User: The target is glycine cleavage system H protein: MSTLRFTKDHEWIDLDGEVATVGITDYAQGQLGDVVFVELPEVGRSLAAGDDAAVVESVKAASDVYAPIDGEVVEANQAVVDDPSLVNSDPAGEGWFFKVRVTDAGQLDELMDEDAYASYIAELE
The starting nanobody, numbered sequentially like the target, is: QLQLVESGGGLVQAGGSMRLSCAASRNVSSLTVGWHRQAPGKQRELVAKIGVRRTDYADSVKGRFTISRDNTKNTVYLQMNSLKVEDTAVYYCAARNVLRNETYWGQGTQVTVSS

Predicted structure:
Amino acid sequence: MSTLRFTKDHEWIDLDGEVATVGITDYAQGQLGDVVFVELPEVGRSLAAGDDAAVVESVKAASDVYAPIDGEVVEANQAVVDDPSLVNSDPAGEGWFFKVRVTDAGQLDELMDEDAYASYIAELE
Amino acid sequence: QLQLVESGGGLVQAGGSMRLSCAASRNVSSLTVGWHRQAPGKQRELVAKIGVRRTDYADSVKGRFTISRDNTKNTVYLQMNSLKVEDTAVYYCAARNVLRNETYWGQGTQVTVSS
């Protein structure tokens, strides 16, 4: 059983047990365009919510990806480093960025669920 | 927030060189930083931009201008060589964070190329 949440900065986080997976949303990859470079955090790094965790660069622009939650990085997805186009083609699946071990799952209660996020991005248009 | 301050503009003869600086109030190494220019009566146009691993130039300046950065000084540079009268404009530095829907502009610095 997993819990999917979204930030206002277009990160998604999917907590399953003590480990959460983080990536960017379909809306975010659309805003970026063709992704050509991804830099991921080192395994073992401690993150605080709001920290600059990753960098994504498209043909149009570069942007930071923030940590949605406090946690220690336990995995980084080498596949998106090797093939950044996975971020465009499968942002919620194979295009994930990194995994963190979470110590306070209650932090997810402050984030948007899917319906709230859909409403949020609709207002940005 | 992020403040950008341009410097290095002035008067230069055609064929000469000039280096513009854009000092950022914090680290911009993970953002796209670009130089734009606006000549009198013209729309502002992108001249050059630098991302993490990419640089891009307008066709009109390719081969003559070089964008670079020094992340230890939070500064982005535009080296302008072989200047032409048509390069005369106010040059603006901009930093963009697309995912945060943020764009920051400097105040601009005048470049005047005399023949």

Reply: Every structure and outcome here reflects a computed view of the interface rather than an experiment.

User: Binder Arg53, in CDR2, rests against target Phe37 and makes a backbone hydrogen bond to Glu57. Is binding enhanced by Arg53→Ile?

Reply: Yes, predicted binding is enhanced. Ile53 keeps those contacts and also reaches target Val36, so a branched hydrocarbon probably suits this nonpolar patch better than a long, charged side chain. This mutant becomes the template for further swaps.

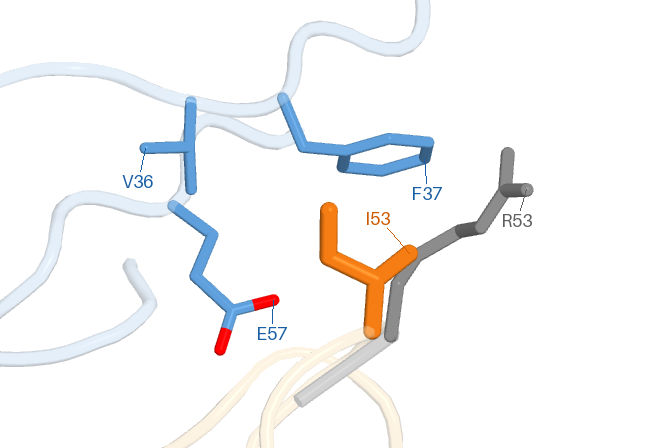
Arg53→Ile, with the old side chain gray, the new one orange, and target Val36, Phe37 and Glu57 blue. In every panel, a dashed line is a polar contact in that particular model; the text goes by what most predictions agree on, which may be fewer bonds.

User: Binder Leu31 grazes target Ala62, Ser63 and Asp64, while binder Arg96 grazes Ala62. Estimate whether Leu31→Ile + Arg96→Glu improves, impairs or maintains binding.

Reply: It likely improves binding, and both swaps join the template. The new residues touch the target just as lightly, so the contacts don't explain the gain.

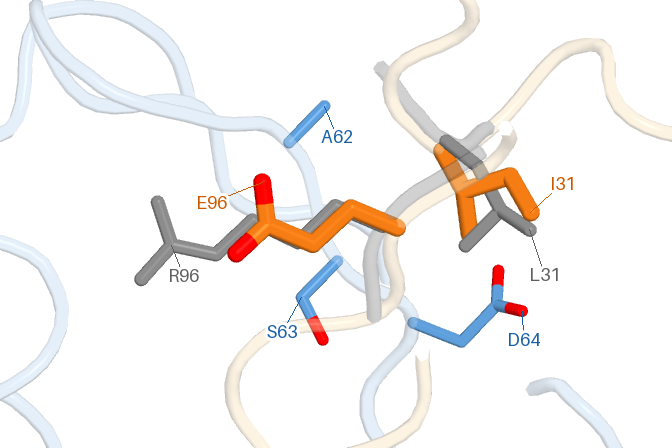
Leu31→Ile + Arg96→Glu beside target Ala62, Ser63 and Asp64.

User: Binder Ile53 meets target Phe37 and Glu57, and binder Asp56 brushes target Val59. Does Ile53→Arg + Asp56→Glu improve binding, or is it a liability?

Reply: It's a predicted liability, so the template stays. Arg53 keeps the same partners, while Glu56 has no lasting contact. Undoing the earlier hydrophobic swap is the probable cost.

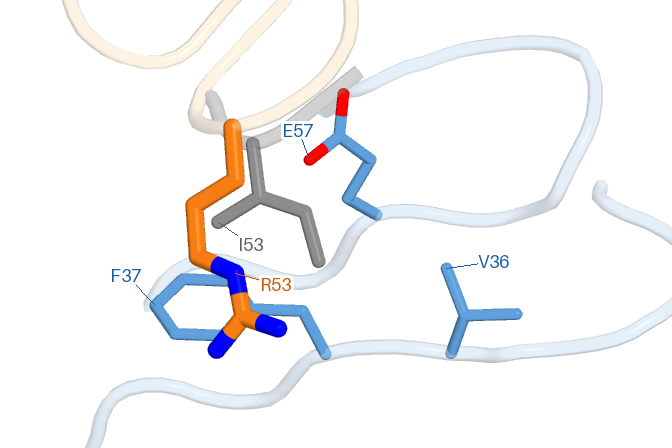
Ile53→Arg beside target Val36, Phe37 and Glu57.

User: Binder Arg54 lies against target Val36, Glu57 and Val59. Leu99, in CDR3, lies against target Ala28, Leu32 and Ser63. Can I order Arg54→Gly + Leu99→Ile without worrying about losing binding?

Reply: No, binding is expected to drop sharply. Gly54 offers only a backbone hydrogen bond to target Glu57, and Ile99 trades target Ala28 for His10. Either change in packing could be responsible.

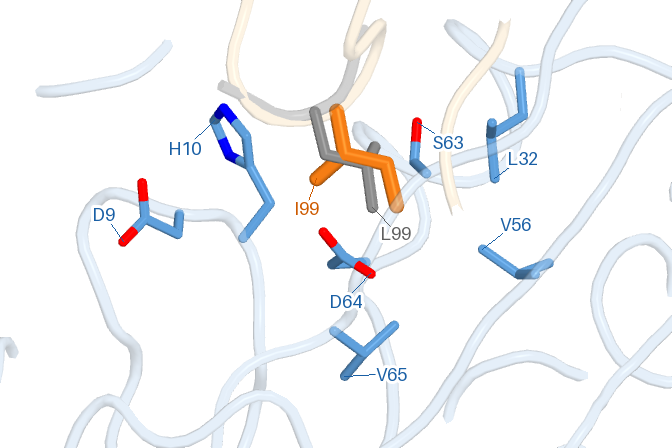
Leu99→Ile among target His10, Leu32 and Ser63.

User: Is binding enhanced by Arg54→Gly alone, at that same Val36, Glu57 and Val59 patch of the target?

Reply: No, predicted binding is diminished, though less severely. The backbone bond to Glu57 apparently cannot replace arginine's packing. The comparison suggests that Leu99→Ile adds its own cost in the double mutant.

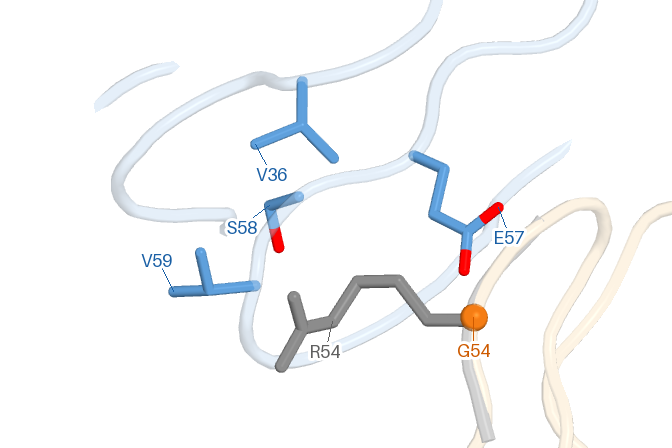
Arg54→Gly beside target Val36, Glu57 and Val59.

User: Binder Gly51 skims target Glu57 and Ala62, and binder Asn97 hydrogen-bonds to target Ser63. Estimate the effect of Gly51→Leu + Asn97→Gln.

Reply: It likely maintains binding, and the template stays. Leu51 settles against target Glu57, Ala61 and Ala62, while Gln97 lacks the Ser63 bond. The effects may cancel, or both may be small.

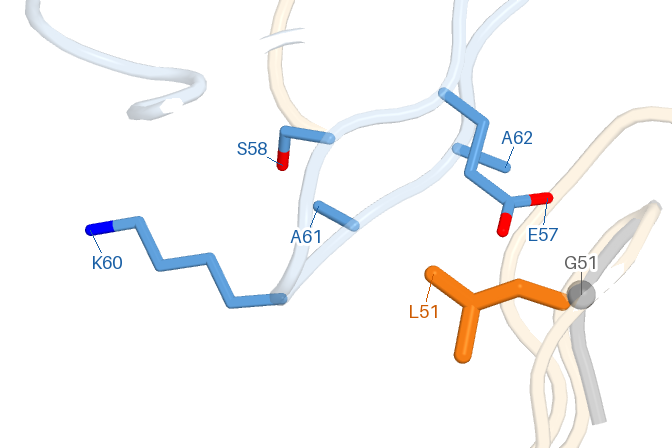
Gly51→Leu beside target Glu57, Ala61 and Ala62.

User: Taking that lightly touching glycine alone, does Gly51→Leu improve binding, or is it a liability?

Reply: Neither; it's predicted to be neutral and isn't kept. Leu51 again meets target Glu57, Ala61 and Ala62, so added contact need not bring a benefit.

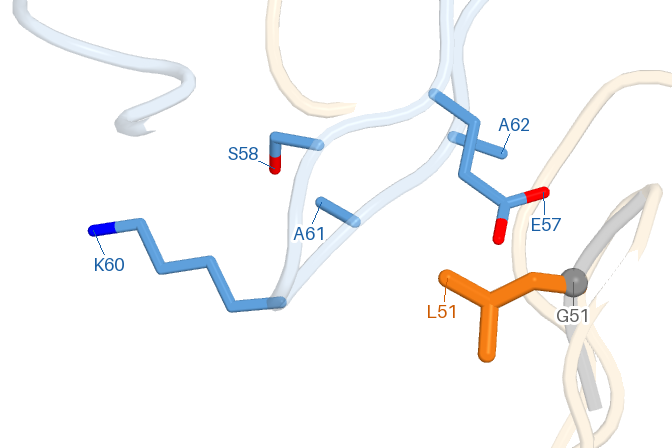
Gly51→Leu with target Glu57, Ser58, Lys60, Ala61 and Ala62.

User: Binder Ile31 only skims target Ala62, Ser63 and Asp64. Can I order Ile31→Trp + Gly51→Leu without losing binding?

Reply: Yes, predicted binding holds steady, leaving the template unchanged. Leu51 packs as before, and Trp31 hardly reaches target Ala62 and Asp64, which may be why its bulk is tolerated.

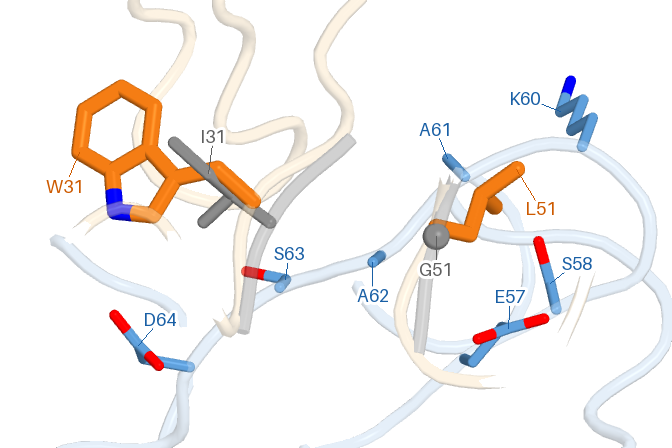
Ile31→Trp + Gly51→Leu near target Glu57, Ala61, Ala62 and Asp64.

User: Binder Lys49 hydrogen-bonds to the backbone of target Lys60. Binder Arg100 forms a salt bridge with target Asp9, and both leans on and hydrogen-bonds to Tyr66. Is binding enhanced by Lys49→Glu + Arg100→Leu?

Reply: No, it is greatly diminished in the prediction. Glu49 loses steady contact, Leu100 only brushes the target around Asp9, and neighboring CDR3 contacts disappear. Glutamate's side chain cannot donate lysine's hydrogen bond and leucine cannot pair with an acid, so both may contribute.

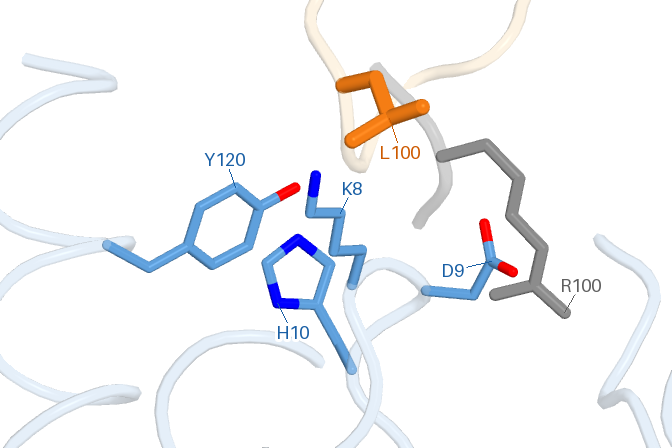
Arg100→Leu near target Lys8, Asp9, His10 and Tyr120, with the old binder laid onto the new pose.

User: Binder Ile53 and Arg54 together cover target Val36, Phe37, Glu57 and Val59. Estimate what Ile53→Arg + Arg54→Gly does to binding.

Reply: It likely impairs binding severely. The mutant cannot be placed reliably, so its contacts are unknown. Weakening adjacent packing positions plausibly loosens CDR2's hold.

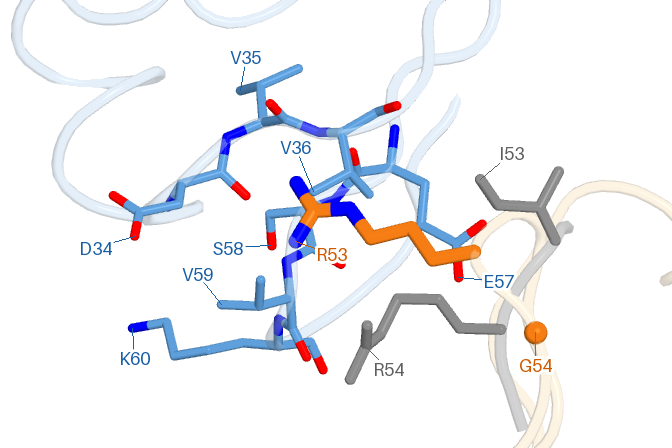
Ile53→Arg + Arg54→Gly laid onto the template's pose, near target Val36, Glu57 and Val59.

User: Binder Asp56 has only its glancing contact with target Val59. Is Asp56→Glu alone an improvement or a liability?

Reply: Neither; modelled binding is about the same, and Asp56 stays. Glu56 finds no steady partner. This points to Ile53→Arg as the cost when those swaps are paired.

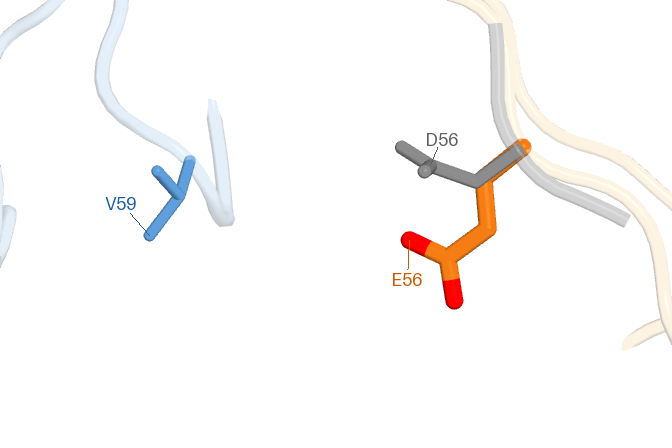
Asp56→Glu near target Val59.

User: Binder Ile31 still skims target Ala62 through Asp64, and binder Asn97 bonds to target Ser63. Can I order Ile31→Trp + Asn97→Gln without worrying about binding?

Reply: Yes, binding is expected to improve, and both swaps enter the template. Trp31 remains peripheral, but Gln97 packs against and hydrogen-bonds to target Ser63 and Asp64, including the Asp64 backbone. Its longer reach may outweigh losses elsewhere, such as binder Val98 leaving target Gln31 and Leu32. Context seems to matter, though: each swap is neutral alongside Gly51→Leu, where Gln97 forms none of these bonds, so neither earns sole credit.

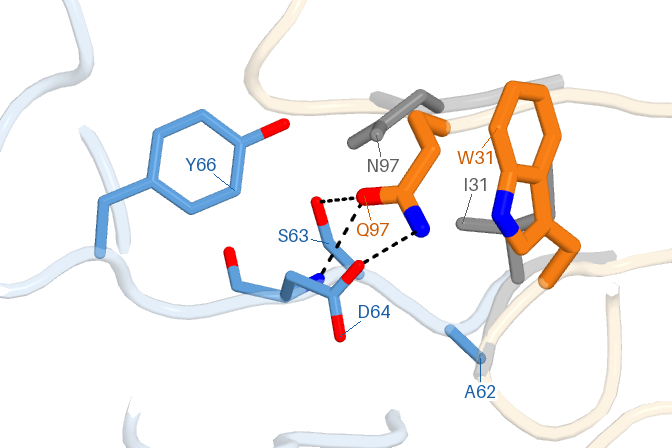
Ile31→Trp + Asn97→Gln beside target Ala62, Ser63, Asp64 and Tyr66.

User: Binder Val98 now sits against target Ala61. Binder Arg100 rests on target Asp9 and Tyr66, pairs with Glu11 and bonds to the Asp64 backbone. Is binding enhanced by Val98→Ser + Arg100→Val?

Reply: No, computed binding is greatly diminished. Ser98 makes only faint contacts, and Val100 retains just the packing against Asp9. Losing arginine's charge and reach is a plausible cause, though the lost Val98 packing may matter too.

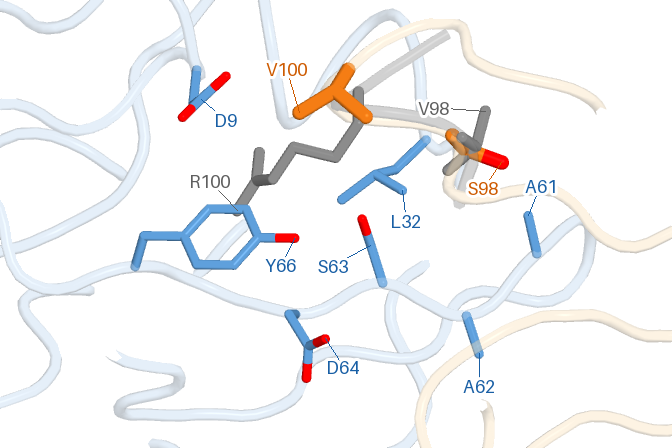
Val98→Ser + Arg100→Val among target Asp9, Ala61, Asp64 and Tyr66.

User: In CDR1, Ser30 touches target Val55 and hydrogen-bonds to Asp64, while binder Trp31 grazes target Ala62 and Asp64. Estimate whether Ser30→Val + Trp31→Leu improves, impairs or maintains binding.

Reply: It likely impairs binding badly, and no trustworthy pose emerges. The starting design accommodates Leu31, so suspicion falls on losing serine's hydroxyl, although that swap isn't isolated.

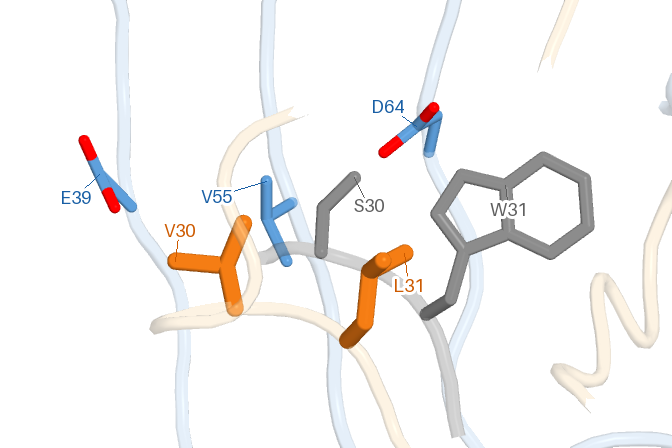
Ser30→Val + Trp31→Leu near target Glu39, Val55 and Asp64.

User: Binder Gln97 bonds to target Ser63 and Asp64, and binder Asp56 brushes target Val59. Does Asp56→Glu + Gln97→Gly improve binding, or is it a liability?

Reply: It's a large predicted liability. Neither new residue holds a contact, and binder Arg54 and Leu99 lose hydrogen bonds too. Since Asp56→Glu alone is neutral on the previous template, removing glutamine's side chain is the likelier cause.

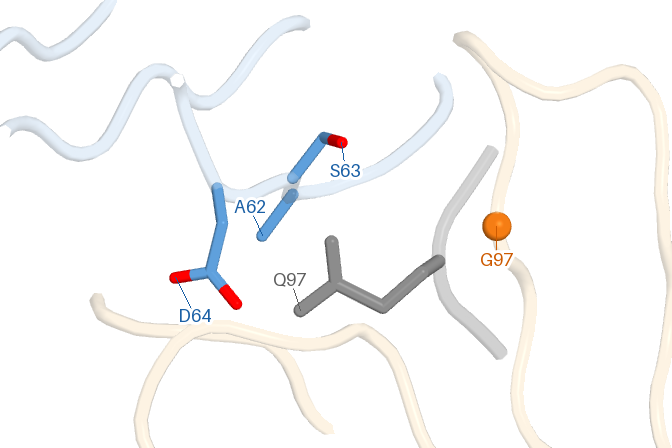
Gln97→Gly beside target Ala62, Ser63 and Asp64.

User: With binder Ser30 on target Val55 and Asp64, and binder Trp31 at the interface's edge, can I order Ser30→Tyr + Trp31→Asn without losing binding?

Reply: No, predicted binding drops steeply. Tyr30 keeps Val55 but loses the Asp64 bond, and Asn31 remains peripheral. Binder Gln97 also lets go of target Ser63 and the Asp64 backbone. Tyrosine may be too large to place its hydroxyl as serine does, or Trp31 may support the arrangement indirectly.

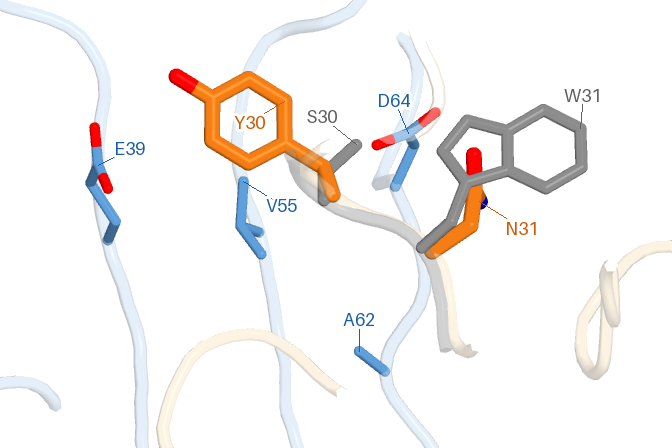
Ser30→Tyr + Trp31→Asn near target Glu39, Val55, Ala62 and Asp64.

User: Which design comes out best, and what does this target want?

Reply: The best carries Leu31→Trp + Arg53→Ile + Arg96→Glu + Asn97→Gln. It has a confidently modelled interface and is predicted to bind far better than the start.
Its sequence is: QLQLVESGGGLVQAGGSMRLSCAASRNVSSWTVGWHRQAPGKQRELVAKIGVIRTDYADSVKGRFTISRDNTKNTVYLQMNSLKVEDTAVYYCAAEQVLRNETYWGQGTQVTVSS

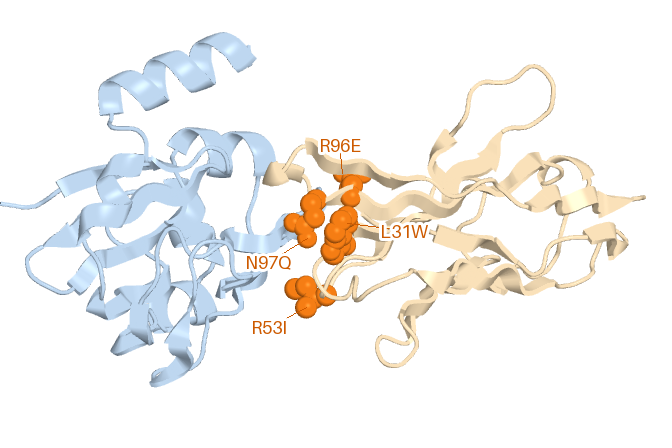
The final complex, with the target pale blue, the binder pale orange and side chains that differ from the start as orange spheres.

The predictions favor a CDR2 that covers target Val36, Phe37, Glu57 and Val59, using hydrophobic Ile53 and long Arg54. In CDR3, they favor Gln97's amide against target Ser63 and Asp64, nonpolar Leu99 against target Ala28 and Leu32, and positive Arg100 beside the target's acidic Asp9 and Glu11. In CDR1, they favor small, polar Ser30 at target Asp64, with Trp31 kept as Gln97's companion.

Binder positions 51 and 56 tolerate the swaps tried but gain nothing. Avoid glycine at 54 or 97 and arginine at 53. On the evidence of paired swaps, also avoid enlarging Ser30, reversing Lys49's charge, replacing Val98 or Leu99, or making position 100 nonpolar.